User: What surface does this minibinder cover on its target, a beta-hydroxyacyl-ACP dehydratase from Phycisphaerae?

Target: MSGGHNVPNTMIKTILEQDGDRIRATCDLSGDEDFLKDHFPTFPIMPGVMMLEVLVQAARHLLPDQDEAPWVLEGVKAMKYGQMVRPGETLEVEIIRGKTSEEGSVTFKGGGVLRRGAGIRGDGETVLSGRFTMRKRCDRSRG

Starting binder: MNWAQFFGIAGDPAFQSGLIEIEVEDEENMIAHVRAPEDFLPELSRTVRRWLRRNFDIETRRNPDGTVTFRFRFRQR

Predicted starting complex, target first:
């Protein structure tokens, strides 16, 4: 039972493919997430901030060990949002690691598509795409 | 960037009716203003609210009509 009940701080359900610079992974929305239970539950959708958090969590799989300091989001560029993701649906993300700067920041290209099932309208359509950077937290006493 | 979708309020009747308004100050640097009732931030989910406070500097100003303007500026690190 190590995966389901005690993984509230990970949104990644399945890693579909991974190599040193690329990862494809899924996030399944059950409908029980607190961010789907806002004060207007009649039209719950996954917020873009949570989609970005999925990209960040997937990207951490392409980064070195985080035991001394966590890798954190540093910046976001050209992030576009398309299709919505609703309860019962899946966000499939792909992250490609780019260059590491002299200061230690790592650039990523990332995006995701909607998964509803083959033949269902909207399956495979773009949910988000863009670029972001991450770095190790090193200039704060506590994150 | 679709800021209403970013905040998760695109389907919110208050946003659709104009009670909540978003004005983008600087798209490239991720700076935007939200004019809304004062309970806008408290009524977001705890997870979204914490994420926003971690990643944005948020300034507030009360408007004469009783609404509040929240200025979100992505933190430079």
């Amino acid at each position: 039972m190590s995966g389901g009940h005690n993984v509230p701080n990970t949104m990644i359900k399945t890693i579909l493919e991974q190599d040193g610079d690329r990862i494809r992974a899924t996030c399944d929305l059950s409908g029980d997430e607190d961010f789907l239970k806002d004060h207007f539950p009649t039209f719950p959708i996954m917020p873009g901030v949570m989609m970005l958090e999925v990209l960040v969590q997937a990207a951490r799989h392409l980064l070195p060990d985080q035991d001394e300091a966590p890798w954190v989001l540093e910046g976001v560029k050209a992030m576009k949002y398309g299709q919505m993701v609703r309860p019962g649906e899946t966000l499939e993300v792909e992250i490609i690691r780019g260059k590491t700067s002299e200061e230690g920041s790592v650039t990523f290209k990332g995006g995701g598509v909607l998964r509803r099932g083959a033949g269902i309208r909207g399956d495979g359509e773009t949910v988000l795409s863009g670029r972001f950077t991450m770095r190790k937290r090193c200039d704060r006493s506590r994150g | 960037m679709n800021w209403a979708q970013f905040f998760g309020i695109a389907g919110d009747p208050a946003f659709q009716s104009g009670l909540i308004e978003i004005e983008v100050e600087d798209e490239e640097n991720m700076i935007a203003h939200v004019r809304a009732p004062e309970d806008f931030l408290p009524e977001l989910s705890r997870t979204v609210r914490r994420w926003l406070r971690r990643n944005f500097d948020i300034e507030t100003r009360r408007n004469p009509d009783g609404t509040v303007t929240f200025r979100f500026r992505f933190r430079q690190r």

Reply: It covers a largely hydrophobic patch of helix and strand, bordered by loops bearing aromatic and acidic side chains. All structures and binding effects here are computed estimates, untested by experiment. Each mutant is compared with the parent, the best design so far, and replaces it only by doing better.

User: What does P13G do to the binder?

Reply: Predicted binding is essentially unchanged. Pro13, in helix 2, rests against target Phe40, while glycine makes no lasting contact. That contact seems dispensable, and the parent stays.

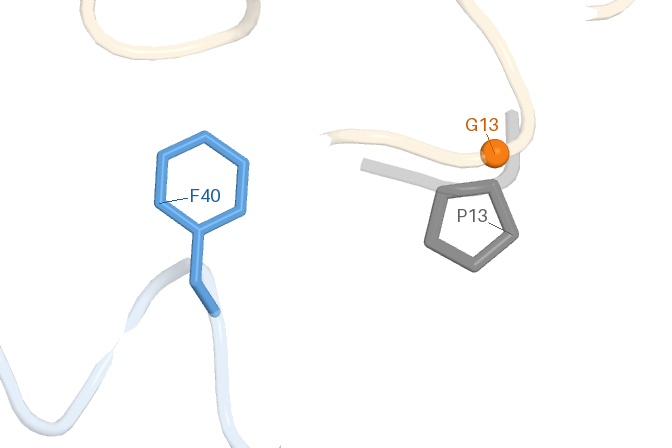
P13G near target Phe40, with the old side chain gray, the new one orange and target residues blue. In every panel, a dashed line is a polar contact in that particular model; the description keeps to bonds found in a majority of the models.

User: And F6M with G11F?

Reply: The pair scores far below the parent. Phe6, in helix 1, lies against target Gly48, Val49 and Tyr81 and makes backbone hydrogen bonds with the first two. Loop residue Gly11 only grazes target Phe43. The mutant cannot be placed reliably, so neither mutation can be singled out.

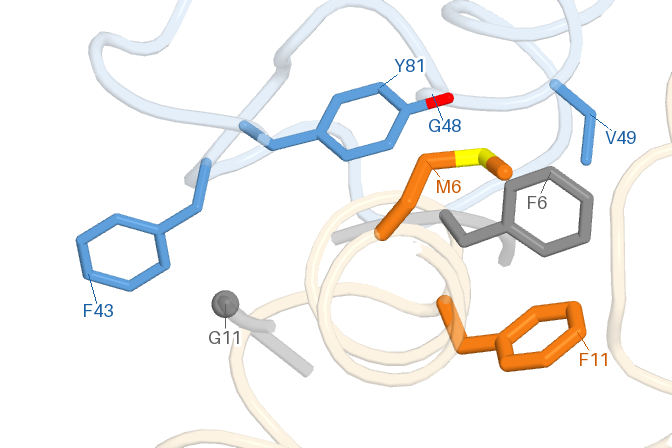
F6M and G11F with target Phe43, Gly48, Val49 and Tyr81.

User: What about L44M?

Reply: It is expected to enhance affinity and becomes the parent. Loop residue Leu44 has no stable target contact, but Met44 hydrogen-bonds through its backbone to target His39, although binder Phe6 stops packing against target Gly48. The flexible, unbranched side chain may let the loop settle closer.

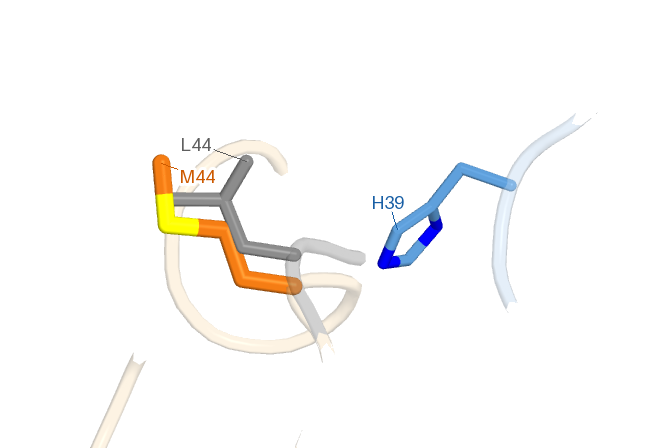
L44M beside target His39.

User: How does F74Y fare?

Reply: It comes out far behind in the prediction. Either ring in strand 4 lies against target Leu73, Glu74 and Gly75, so local contacts don't explain the drop. Elsewhere, binder Ser45 loses its packing with target Asp34, and binder Thr47 its backbone hydrogen bond to it. The added hydroxyl may shift how the binder sits.

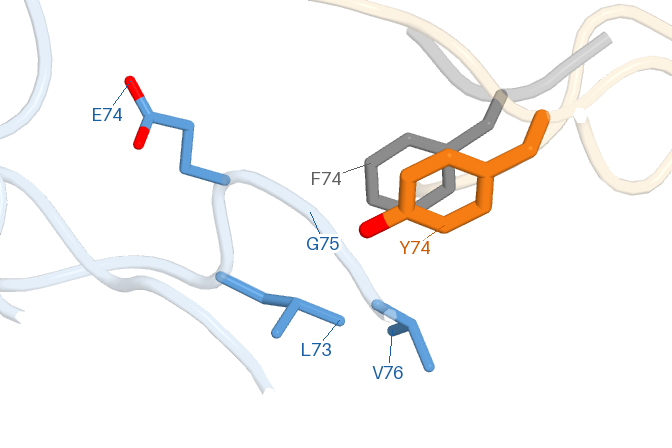
F74Y with target Leu73, Glu74, Gly75 and Val76.

User: What happens with F7Y and Q76N?

Reply: Predicted binding is reduced. Position 7, in helix 1, only brushes target Pro47 with either ring, and loop position 76 goes from no steady contact to grazing target Glu74. Binder Gln5 loses its hydrogen bond to the backbone of target Gly82, but which mutation causes that is unclear.

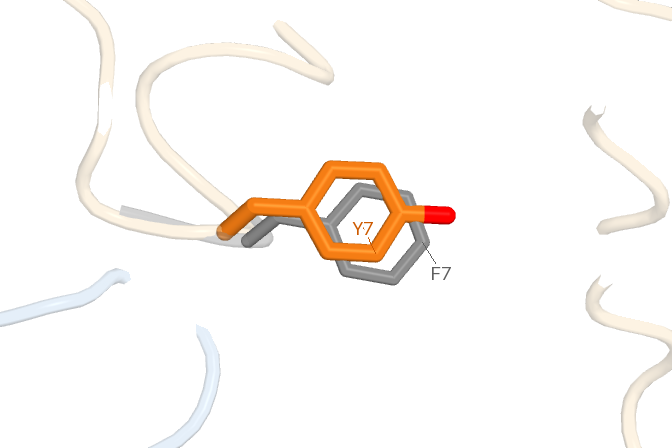
F7Y, with no target residue near enough to draw.

User: And R46H with F74I?

Reply: This mutant scores below the parent. In helix 3, Arg46 skims target Asp34, and histidine skims both Asp34 and Asp38. Ile74 keeps target Leu73 but loses Glu74 and Gly75, and the bond from binder Gln5 to target Gly82 goes too. Less coverage of the strand or less positive charge near the aspartates could each matter.

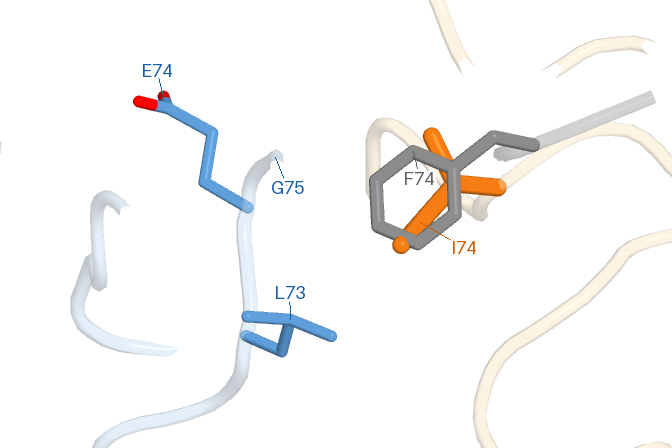
F74I with target Leu73, Glu74 and Gly75.

User: What does T47V do?

Reply: It is expected to reduce affinity. Thr47, in helix 3, hydrogen-bonds to target Asp34 through both side chain and backbone, and touches target Met50. Valine, similar in shape but without a hydroxyl, contacts target Val7, Asp34, Phe35 and Met50 yet makes neither bond. Binder Met1, Gln5 and Phe6 also lose interactions. Extra hydrophobic contact apparently cannot replace the polar pairing.

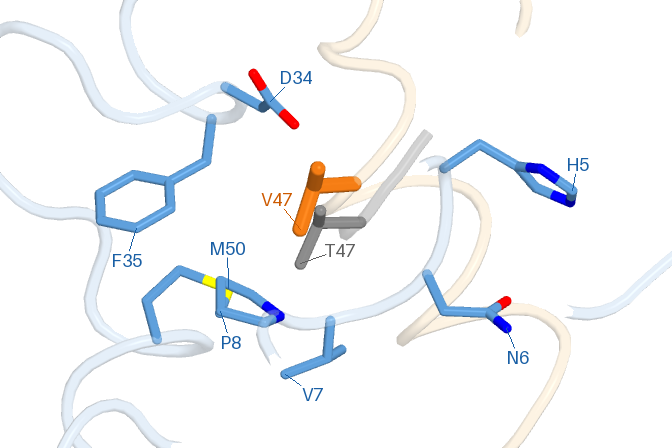
T47V with target Val7, Asp34, Phe35 and Met50.

User: How about S45K?

Reply: It falls behind in the prediction. Loop residue Ser45 nestles against target Asp34 and Phe35. Lysine keeps Phe35 and reaches target Asp38 and the backbone of Lys37, but leaves Asp34, to which binder Thr47 also loses its backbone bond. A long side chain may pry this loop away.

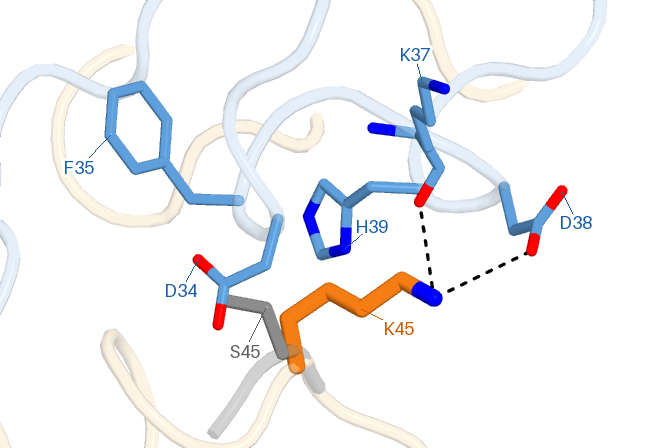
S45K with target Asp34, Phe35, Lys37 and Asp38.

User: What about V48W with W51H?

Reply: Predicted binding is greatly reduced. In the parent's helix 3, Val48 touches target Val49, while Trp51 spans target Val49, Met50, Leu52, Glu53 and Leu73 and hydrogen-bonds to Glu53. The mutant has no trustworthy modeled placement. Crowding at 48 and lost hydrophobic surface at 51 are both plausible causes.

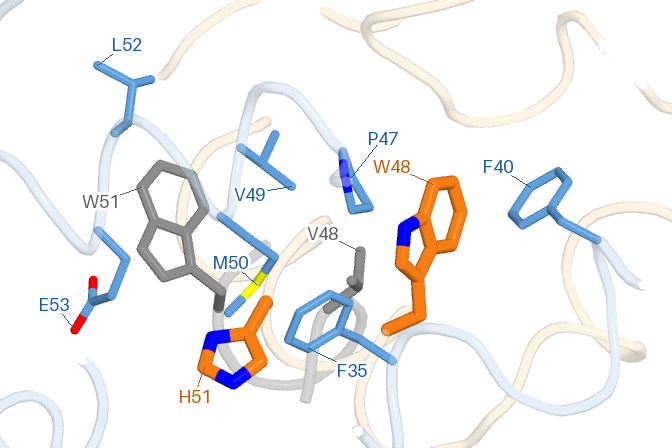
V48W and W51H with target Pro47, Val49, Met50, Leu52 and Glu53.

User: And G8L?

Reply: It scores far below the parent. Loop residue Gly8 just brushes target Pro47. Leucine presses against target Ile45 and Pro47, but binder Phe6 loses its backbone hydrogen bond with target Gly48. Glycine probably provides the room or backbone shape that the neighboring segment needs.

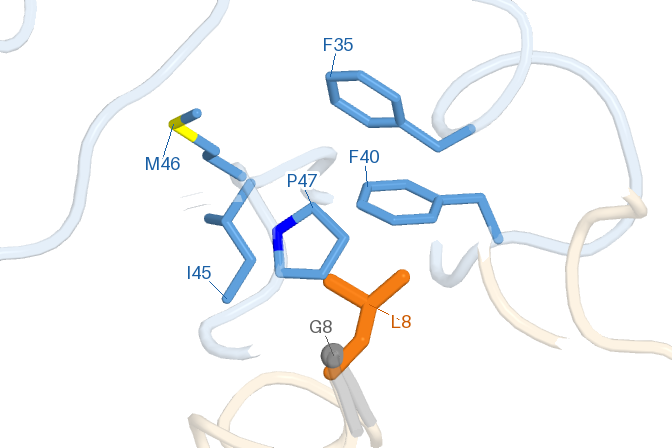
G8L with target Ile45, Met46 and Pro47.

User: What does M44S do?

Reply: Predicted affinity drops. Serine only grazes target His39, and the backbone hydrogen bond made by Met44 disappears. Since leucine also lacks it, methionine's particular shape seems to help position this loop.

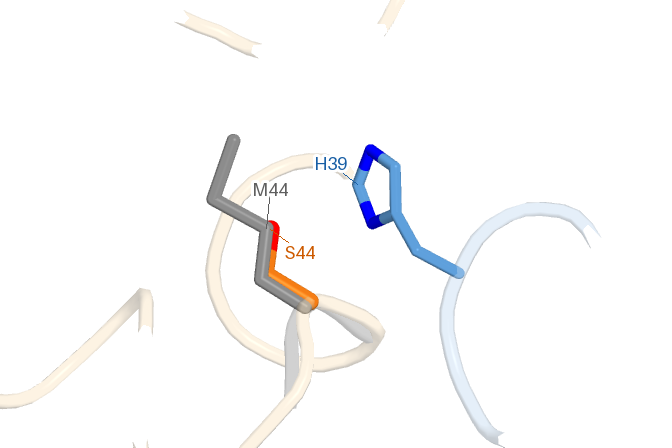
M44S beside target His39.

User: And R77L?

Reply: It comes out about level in the prediction, so the parent stays. The terminal Arg77 has a backbone hydrogen bond to target Arg135, whereas leucine lightly touches target Val72, Leu73, Glu74, Arg135 and Arg142. Removing a positive charge near those arginines might offset the lost bond.

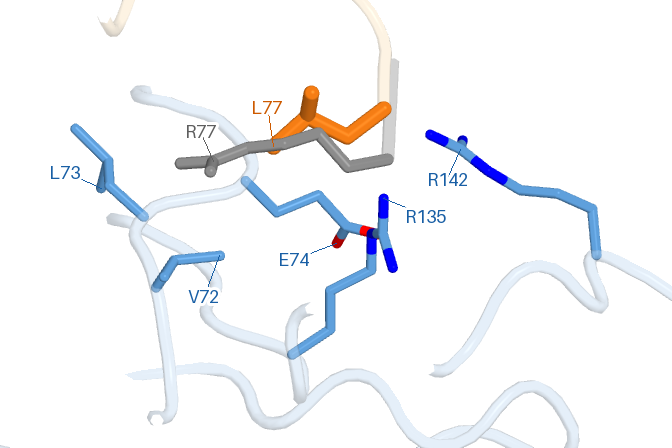
R77L with target Val72, Leu73, Glu74, Arg135 and Arg142.

User: How do D12F and E43R fare together?

Reply: Predicted binding is improved, and both mutations pass into the parent. Loop position 12 still touches target Phe40, now ring to ring. Loop position 43 trades glutamate's contacts with target His39 for arginine's packing and backbone hydrogen bond with target Phe40. The binder's own Phe40 and Met44 join in around that ring, and binder Ser45 gains a backbone bond to target His39. Enclosing the ring plausibly helps, though the credit cannot be divided.

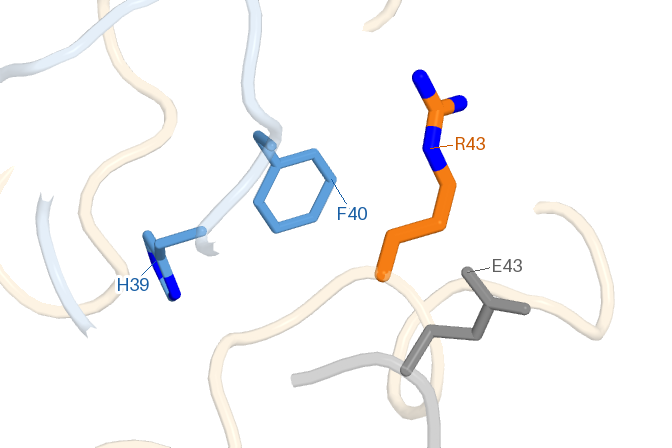
E43R with target His39 and Phe40.

User: What about F6M with G11S?

Reply: The pair is expected to reduce affinity. Met6 retains its packing and backbone bond with target Val49 but loses target Tyr81 and the bond with Gly48. Ser11 gives up glycine's faint touch on target Phe43. Binder Ile9, Phe40 and Arg43 also lose interactions with target Phe40. The ring at 6 may matter, but position 11 changes in both F6M mutants.

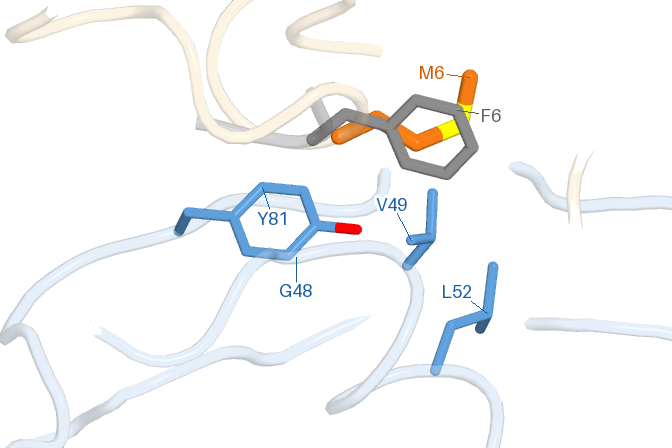
F6M with target Gly48, Val49, Leu52 and Tyr81.

User: And A14L with T47S?

Reply: Predicted binding hardly moves, and the parent stays. Position 14, in helix 2, has no lasting target contact either way. Ser47 preserves both hydrogen bonds to target Asp34 and the contact with Met50. Set beside T47V, this suggests the hydroxyl matters more than the methyl group.

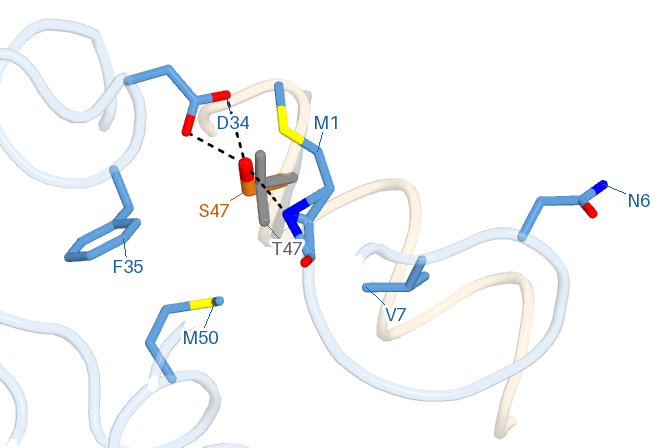
T47S with target Asp34, Phe35 and Met50.

User: What happens with S45Y and N55A?

Reply: They come out far behind in the prediction. Ser45 fits among target Asp34, Phe35, Asp38 and His39, with a backbone bond to His39. Tyrosine keeps only Phe35 of these, reaching instead to target Pro47 and the backbone of Phe40. In helix 3, Ala55 loses asparagine's light touch on target Leu73. Binder Phe7 loses its bond to target His39, and binder Ile9 and Phe40 leave target Phe40. Bulk at 45 is the likelier cause, given S45K, but it is not isolated here.

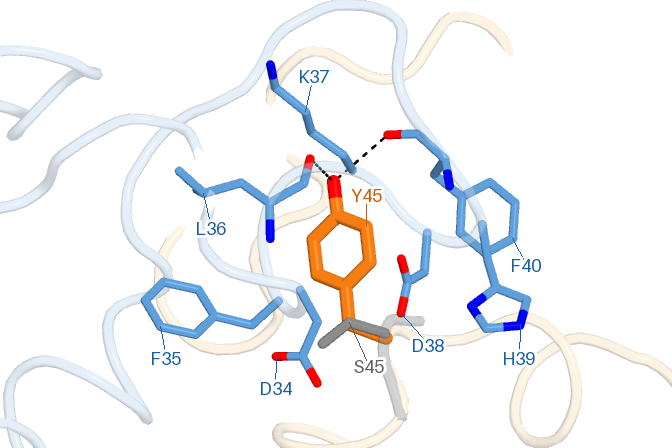
S45Y with target Asp34, Phe35, Asp38, His39 and Phe40.

User: Which design is best overall?

Reply: The one carrying D12F, E43R and L44M. It scores far above the start, with a confidently modeled interface.

Final binder: MNWAQFFGIAGFPAFQSGLIEIEVEDEENMIAHVRAPEDFLPRMSRTVRRWLRRNFDIETRRNPDGTVTFRFRFRQR

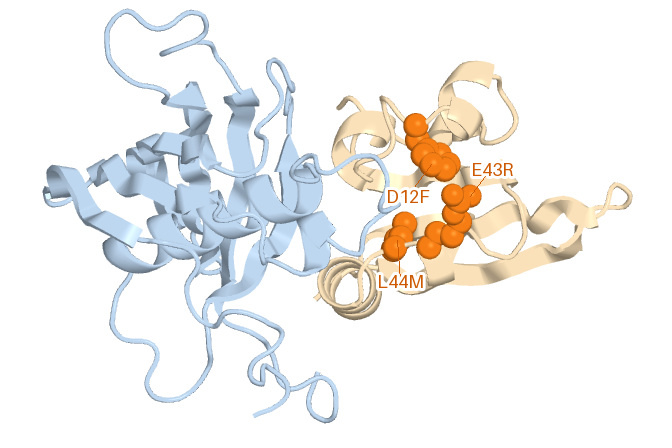
The final complex, with the target pale blue, the binder pale orange and side chains differing from the start as orange spheres.

User: So what does this target want from a binder?

Reply: The predictions favor hydrophobic cover of the patch around target Val49, supplied by binder Phe6, Val48 and Trp51, with backbone hydrogen bonds from binder Gln5 and Phe6 to target Gly48. They favor surrounding target His39 and Phe40 with binder Phe12, Arg43 and Met44. Target Asp34 is best served by a small hydroxyl side chain at binder 47, and the strand at target Leu73 by phenylalanine at binder 74.

They argue against bulk at binder 8 and 45, valine at 47, serine at 44 and tyrosine at 74, while 13, 14 and 77 tolerate the substitutions tried. Above all, they disfavor new contacts that come at the cost of the hydrogen bonds to target Asp34 and Gly48.